# Antibody variants against the flagellar biosynthesis repressor FlbT

The target was FlbT from Pseudomonadota: MGMGGGLKITLRAGERIFVNGGVLKVDRKVSIELMNDVIFLLEQHVMKPEETTTPLRQLYFMVQMMLMDPALHMKARTMAKESVANLLASVSDGRILQGLMEVSGLLDTDRPFEALKKVRMLLPLEASSAKTHEPSKEVA

The starting antibody Fv had these heavy (H:) and light (L:) chains, each numbered sequentially: VH: QVQLVQSGAEVKKPGASVKVSCKASGYTFLFHPMNWVRQAPGQGLEWMGDIMLKDGVAQYDKKFQGRVTMTRDTSISTAYMELSRLRSDDTAVYYCAREDHGDDDIASFDVWGQGTTVTVSS VL: DIQMTQSPSFLSASVGDRVTITCRASQGDDKSLAWYQQKPEKAPKRLIYAASSLQSGVPSRFSGSGSGTEFTLTISSLQPEDFATYYCQQDHLEGITFGQGTKLEIK

Here is the predicted structure of the unmutated complex.
């Protein structure tokens, strides 16, 4: 989290925002200001269950559940930590490994918002890593 | 590597329509709205609209409302912009641009397509 | 009607000079402003976002500042590759607006 008060967010008509387990939907483009530190998730960053087609996407979904559903927070955290441990044992890309170690630390200290952002940064690397199972072209 | 690749140049007559494609790769397509920006020869940048890729809901600048349609095909990570009833002053380079929200949820465009030149000759 | 006005529209300067480009918005929103560089026949490239955050890979000689309705892009020591047109951009309630551009030429 760590954004501090006064963060201004612009939402599109019909867009939803998830704040501390509540869900808000706006009917017009609007600017809102978060007057204190809150944890939030924009609709565009919400992963749907049918999109969880890779191990890192599955991890993303588990961490997302920690933010979106307080009743599932502890269970989702446990599942996410197990997923990270399994991935650390199987992934060979050094950038993904380093990122997963950071995610593990963030989960251990119960910082799911920062963990989610870190997993989001790793998702493109997973797609890139799938391509590196093919011969490299010697391009930069 | 994040990349947006657009369809090739088009030459059209007034009254026709043009549809430009923008294929995305190297990132999570659905996480970033796609924007369309055009630039007439010798002129500045003009925002046309955007599309939220998860639900396909678009919003358009008032100037283009009624003439522009923005769509996407999520199965091939491709966005489209179609402009109808073309006029000579629609001659421009049309860009797709990936919306980046950063940590602050502030929209700006961190990745741009190479541009598609559309020439409308009378 | 939302407008963004850049000044100057045209600037000629020497390598090594400090260059400042100003963008004035008709509505104040200091977290929505970005700066772009565009070279002839190329797509724009983002330099600065959220008024002052430097895009990864952009040289540190570029900086952004400002709040409310007035923002600046500064190039602390102009280099030959900085010859380009610069645009500011704001995200506001009625949509996205770009400034008219500042063409920077090297003497």
């Amino acid at each position: 989290m760590g954004m501090g008060g006064g963060l201004k967010i612009t939402l599109r008509a019909g867009e939803r925002i998830f704040v501390n387990g509540g869900v808000l939907k706006v009917d017009r483009k609007v600017s809102i200001e978060l007057m204190n530190d809150v944890i939030f998730l924009l609709e565009q960053h919400v992963m749907k269950p049918e999109e969880t087609t890779t191990p890192l996407r599955q991890l993303y979904f588990m961490v997302q559940m920690m933010l979106m559903d307080p009743a599932l927070h502890m269970k989702a955290r446990t599942m996410a930590k197990e997923s990270v441990a399994n991935l650390l044992a199987s992934v060979s890309d050094g950038r993904i490994l380093q990122g997963l170690m950071e995610v593990s630390g963030l989960l251990d200290t119960d910082r799911p918002f920062e963990a989610l952002k870190k997993v989001r940064m790793l998702l493109p690397l997973e797609a890139s890593s799938a391509k590196t199972h093919e011969p490299s072209k010697e391009v930069a | 590597q994040v990349q947006l690749v657009q369809s090739g140049a088009e030459v059209k007559k007034p009254g026709a329509s043009v549809k430009v494609s923008c294929k995305a790769s190297g990132y999570t397509f659905l996480f970033h709205p796609m924007n369309w920006v055009r630039q007439a020869p010798g002129q500045g940048l003009e925002w046309m609209g955007d599309i939220m890729l998860k639900d396909g809901v678009a919003q358009y600048d008032k100037k283009f409302q009624g003439r522009v349609t923005m769509t996407r095909d999520t199965s091939i990570s491709t966005a489209y912009m179609e402009l109808s009833r073309l006029r000579s002053d629609d001659t421009a380079v049309y860009y797709c641009a990936r919306e980046d929200h950063g940590d602050d949820d502030i929209a700006s465009f961190d990745v741009w397509g190479q541009g598609t030149t559309v020439t409308v000759s009378s | 009607d939302i407008q963004m006005t850049q000044s100057p529209s045209f600037l000629s300067a020497s390598v090594g000079d400090r260059v400042t480009i100003t963008c004035r918005a008709s509505q104040g929103d200091d977290k929505s402003l970005a700066w772009y560089q565009q070279k002839p026949e190329k797509a724009p490239k983002r330099l600065i976002y959220a008024a002052s955050s430097l895009q990864s890979g952009v040289p540190s000689r570029f900086s952004g500042s400002g709040s409310g309705t007035e923002f600046t892009l500064t190039i602390s020591s102009l280099q030959p590759e900085d010859f380009a047109t610069y645009y500011c951009q704001q995200d506001h309630l009625e949509g996205i607006t770009f400034g008219q551009g500042t063409k920077l030429e090297i003497k």

All structures and effects on binding were computed, and none was measured.

## CDR-H1 and the charged contacts of the other loops

The first mutant carried valine in place of H:Thr28 and ranked better than the starting design. The threonine had only grazed Arg57 and Leu123 (residues without a prefix belong to the target), whereas valine settled against the helical Leu123. Exchanging a hydroxyl for a methyl group probably suited this nonpolar neighbor. Nearby, H:Leu30 gained contact with Glu51, and H:Phe31 with Met47. This mutant became the incumbent, the design on which further mutations were made.

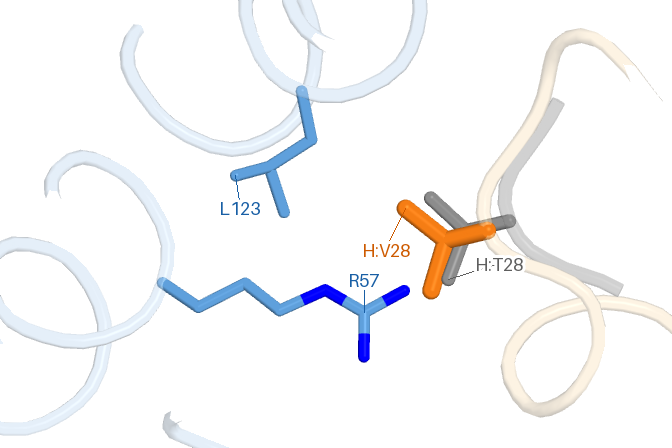
Valine (orange) in place of H:Thr28 (gray), with the target's Arg57 and Leu123 in blue. Only one of the repeated predictions is pictured each time, with dashes for its possible hydrogen bonds; some don't hold up in repeat predictions, and the text doesn't count them.

The next mutant combined valine in place of H:Gly26, tryptophan in place of H:Asp50 and glutamine in place of H:Lys54. Its predicted binding was far weaker, and the incumbent stayed. H:Asp50 had formed a salt bridge with Arg12, while H:Lys54 had paired with Glu51 and hydrogen-bonded to the backbone of Val46. The glycine had scarcely met the target. Removing complementary charges was a plausible cause, but the mutant could not be placed reliably on FlbT, and no single mutation could be blamed.

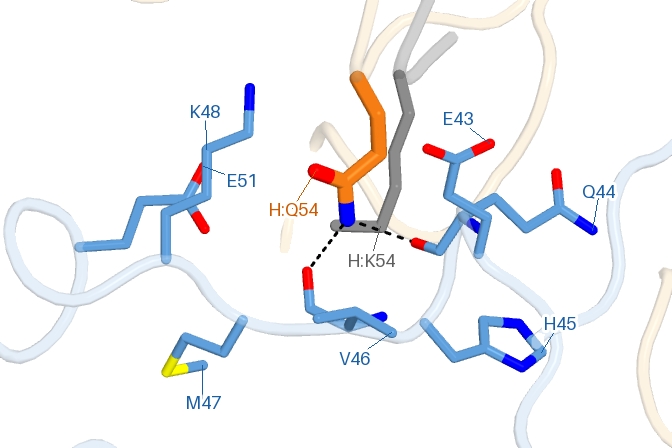
Glutamine in place of H:Lys54, with target residues Glu43 to Lys48 and Glu51.

Tyrosine in place of each of H:Gln59, H:Asp103 and L:Asp91 was computed to be highly unfavorable, and the set was dropped. In the incumbent, H:Gln59 lay against Arg12, H:Asp103 formed salt bridges with Lys117 and Arg120, and L:Asp91 paired with Lys29. Bulky, neutral rings may have been poor substitutes for small acids facing these basic residues. The modelled complex was too uncertain to show what the tyrosines did.

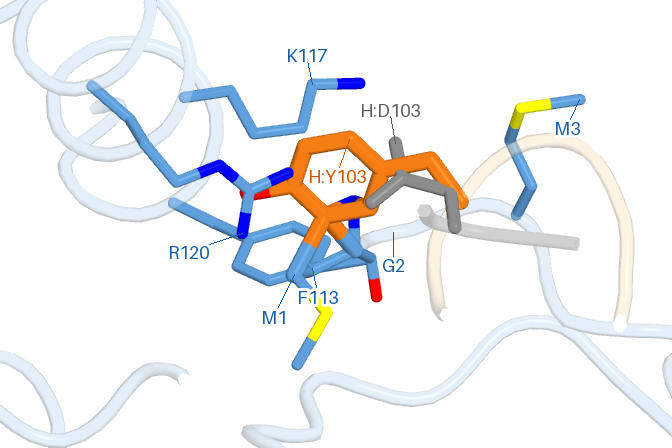
Tyrosine in place of H:Asp103, with target residues including Phe113, Lys117 and Arg120.

A mutant with asparagine in place of H:Phe31, glutamine in place of H:Asp105 and glutamine in place of L:His92 ranked worse and was set aside. The phenylalanine had nestled among His45, Met47, Tyr60, Arg120 and Leu123, but the small, polar asparagine found no lasting partner, and the antibody shifted on the target. H:Gln105 gained hydrogen bonds to Glu15, Gln44 and the backbone of Thr10, while L:Gln92 kept its backbone hydrogen bond to Lys29. Loss of the aromatic packing probably outweighed the new bonds, although the mutations were not tested separately.

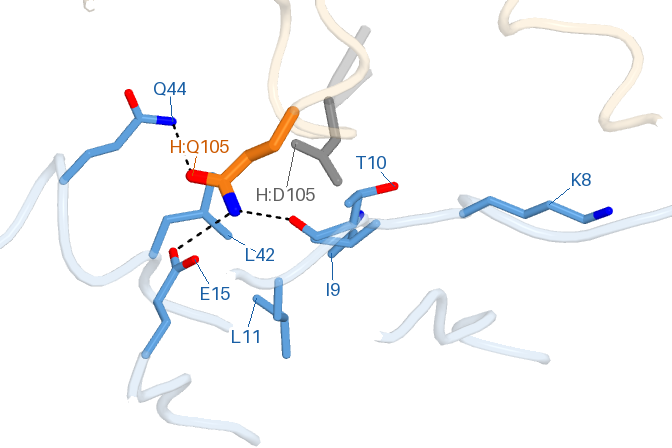
Glutamine in place of H:Asp105, with target residues including Thr10, Glu15, Leu42 and Gln44.

## The target's strands and the surface facing CDR-H3

Serine in place of L:Lys31 was predicted to be harmless but no improvement, so the lysine stayed. Either side chain rested against Lys8 on a target strand, suggesting that this contact needed neither length nor positive charge. Elsewhere, the salt bridge between H:Asp103 and Arg120 disappeared without evident cost.

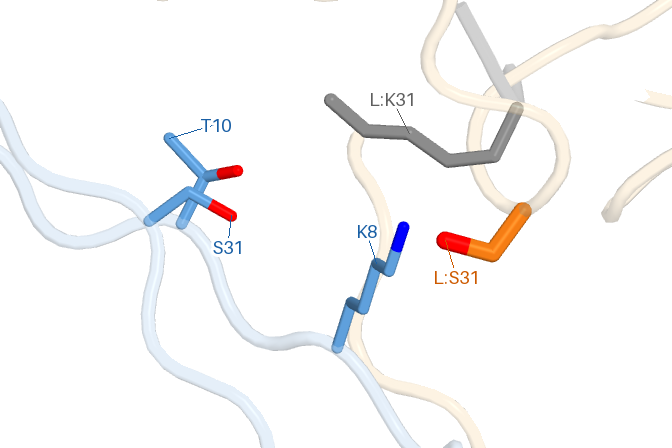
Serine in place of L:Lys31, with the target's Lys8, Thr10 and Ser31.

With histidine in place of H:Asp105, predicted binding was stronger. The aspartate had contacted Ile9, and the histidine reached Leu42 as well. A largely neutral ring presumably covered these nonpolar strand residues better than a short carboxylate, which is costly to remove from water. The gain came despite lost contacts elsewhere, including that of H:His101 with Gln44, and H:His105 joined H:Val28 in the incumbent.

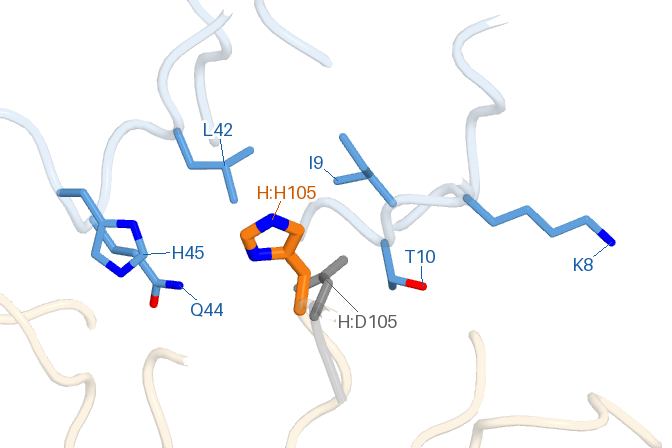
Histidine in place of H:Asp105, with target residues including Ile9, Leu42 and Gln44.

Threonine in place of H:Leu30, aspartate in place of H:His101 and phenylalanine in place of H:Ala107 were together computed to be highly favorable. Where the leucine had simply leaned on Glu51, threonine offered it a hydrogen bond. H:His101 had only brushed Gln44, whereas the aspartate hydrogen-bonded to His45 and formed a salt bridge with Arg120. The alanine had made no persistent contact, but phenylalanine extended to Thr10 and Arg12. Each new side chain appeared to complement its surroundings, so the credit could not be divided. All three passed into the incumbent.

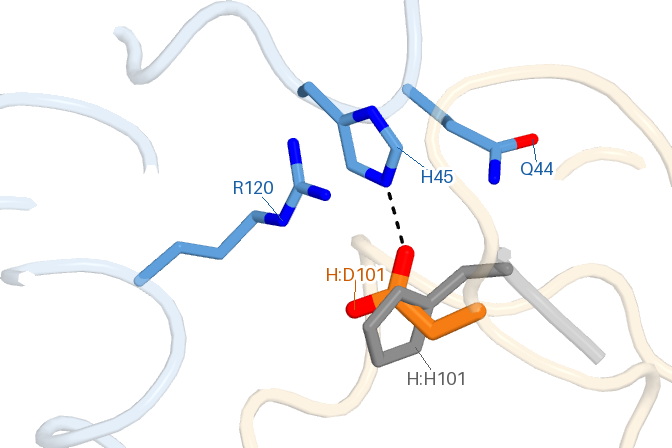
Aspartate in place of H:His101, with the target's Gln44, His45 and Arg120.

## CDR-L3 and the heavy-chain core

Tryptophan in place of L:Leu93 ranked about level with the incumbent and was not adopted. Like the leucine, it lay against Lys29 in a target loop. The larger ring found no additional partner, which may explain why its extra surface brought nothing.

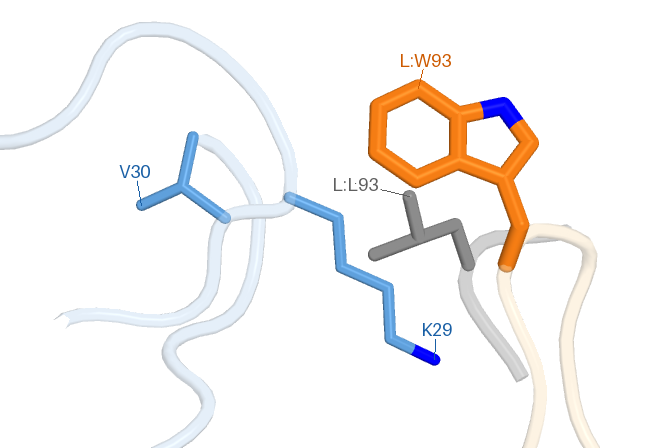
Tryptophan in place of L:Leu93, with the target's Lys29 and Val30.

Another mutant had tyrosine in place of H:Phe31, tyrosine in place of H:Met52 and histidine in place of H:Asp101. The combination was expected to hurt binding badly and went no further. H:Tyr31 retained His45 and Arg120 but lost the phenylalanine's contacts with Gln44, Met47 and Tyr60. H:Tyr52 stayed on Arg12 but gave up Glu15. H:His101 met Leu42 and Gln44, without the aspartate's bonds to His45 and Arg120. A poorly accommodated hydroxyl at H:31 and the missing charge at H:101 could both have contributed.

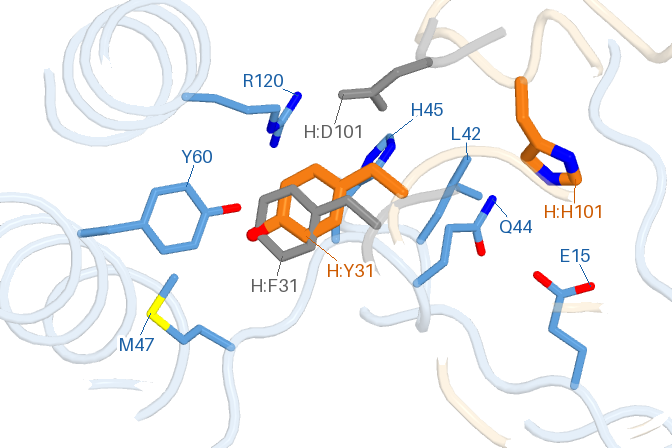
Tyrosine in place of H:Phe31 and histidine in place of H:Asp101, with target residues including Gln44, His45, Met47, Tyr60 and Arg120.

Threonine in place of H:Val28, tyrosine in place of H:His105 and phenylalanine in place of L:His92 gave a mutant that ranked far worse, and the incumbent stood. The threonine loosened contact with Arg57 and Leu123, reversing the first mutation. By this stage H:His105 was hydrogen-bonded to Arg12, Glu15 and Gln44, whereas tyrosine lay among the nonpolar Leu7, Ile9, Phe40 and Leu42. The backbone bond from L:92 to Lys29 again survived. The heavy-chain mutations were thus the likelier causes, and wider hydrophobic contact at H:105 apparently did not make up for what was lost.

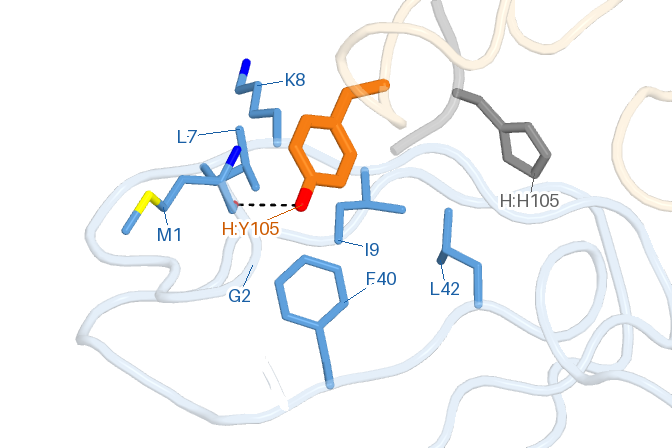
Tyrosine in place of H:His105, with target residues including Leu7, Ile9, Phe40 and Leu42.

## The CDR-H1 rim and the acids of CDR-H3

Serine in place of H:Thr30 left predicted binding essentially unchanged, and the threonine was retained. Both residues hydrogen-bonded to Glu51. The hydroxyl they share therefore seemed to be the useful feature, with threonine's methyl group adding little.

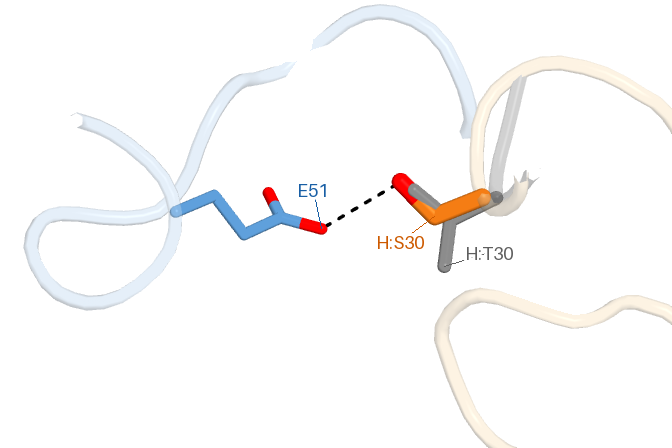
Serine in place of H:Thr30, with the target's Glu51.

Tyrosine in place of H:Glu99 was predicted to be very harmful and was not kept. The glutamate had formed a salt bridge with Arg12, while the tyrosine made no stable contact with the target. The bridge from H:Asp101 to Arg120 also vanished, as did the contacts of H:Pro33 with Arg12 and of H:Asp104 with Ile9. Because this mutation stood alone, it identified H:Glu99 as important in the model, probably for its charge and perhaps also for supporting the shape of CDR-H3.

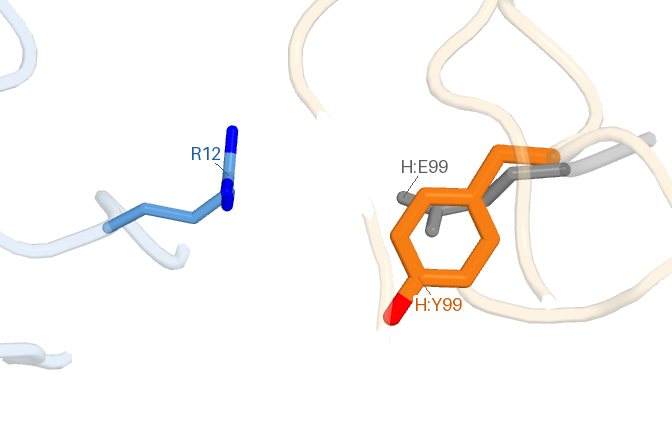
Tyrosine in place of H:Glu99, with the target's Arg12.

Asparagine in place of H:Gly26 was computed to be neutral, so the incumbent kept its glycine. That residue had skimmed Pro124, Ala127 and Ser128 on a target helix, and asparagine made firmer contact with Ser128. Such a small addition at the edge of the interface was apparently worth little.

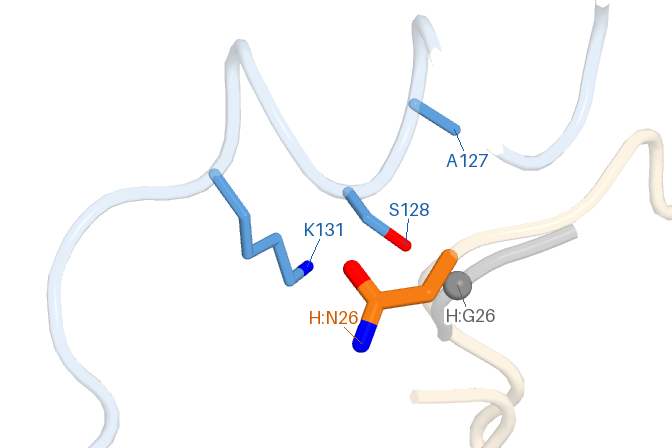
Asparagine in place of H:Gly26, with the target's Ala127, Ser128 and Lys131.

With tryptophan in place of H:Glu99, glutamate in place of H:Asp103 and glutamine in place of L:Leu93, predicted binding was much weaker than the incumbent's. Tryptophan hardly reached Arg12 and could not replace the salt bridge, and H:His105 also lost its hydrogen bond to that arginine. H:Glu103 still touched Lys117 but, despite its conserved charge, formed no salt bridge with it or with Arg120. L:Gln93 kept only a glancing contact with Lys29. The result agreed with that of tyrosine at H:99, although the accompanying mutations may have added to the loss.

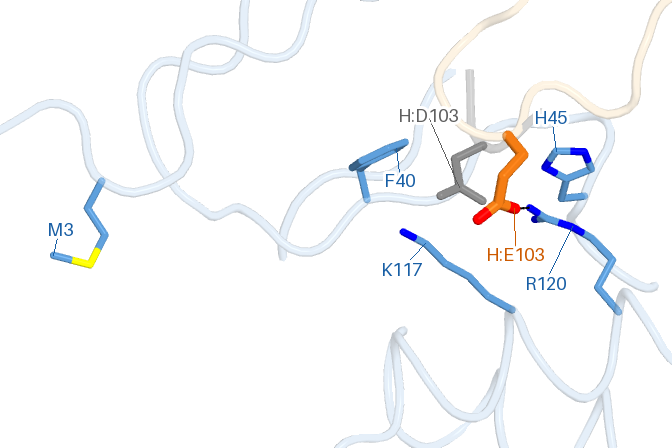
Glutamate in place of H:Asp103, with target residues including His45, Lys117 and Arg120.

## The interface as a whole

The best design overall carried H:Val28, H:Thr30, H:Asp101, H:His105 and H:Phe107. It ranked far better than the start, and its interface was predicted with confidence.

Its sequences were: VH: QVQLVQSGAEVKKPGASVKVSCKASGYVFTFHPMNWVRQAPGQGLEWMGDIMLKDGVAQYDKKFQGRVTMTRDTSISTAYMELSRLRSDDTAVYYCAREDDGDDHIFSFDVWGQGTTVTVSS VL: DIQMTQSPSFLSASVGDRVTITCRASQGDDKSLAWYQQKPEKAPKRLIYAASSLQSGVPSRFSGSGSGTEFTLTISSLQPEDFATYYCQQDHLEGITFGQGTKLEIK

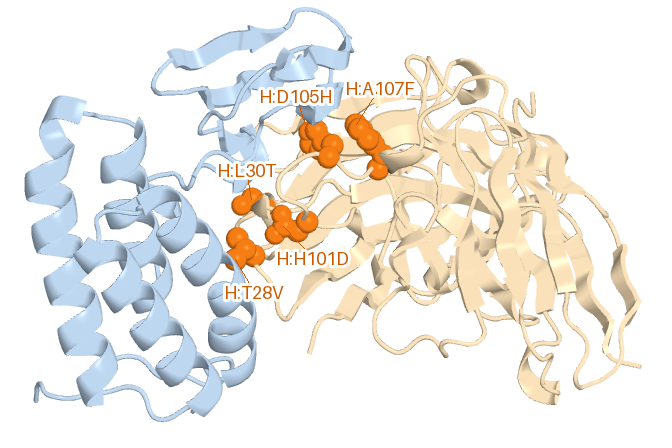
The final complex, with FlbT in pale blue, the antibody in pale orange and the side chains that differ from the start as orange spheres.

The predictions favored a binder that met FlbT's basic residues with acids: H:Asp50 and H:Glu99 at Arg12, H:Asp101 at Arg120, H:Asp103 at Lys117 and Arg120, and L:Asp91 at Lys29. The evidence was most direct for H:Glu99, since the others were changed only in combination. The target's Glu51 was matched by a positive charge at H:54 and a small hydroxyl-bearing residue at H:30.

For packing, the favored design placed phenylalanine at H:31 among His45, Met47, Tyr60 and Arg120, and another at H:107 against Thr10 and Arg12. Single mutations supported a small nonpolar valine at H:28, beside Leu123, and histidine at H:105, where a ring could both cover Leu42 and form hydrogen bonds.

Positions H:26, L:31 and L:93 tolerated the single mutations tried but gained nothing from them. The predictions argued against replacing salt-bridging acids with aromatic residues and, less directly, against asparagine or tyrosine at H:31, tyrosine at H:105 and a longer acid at H:103.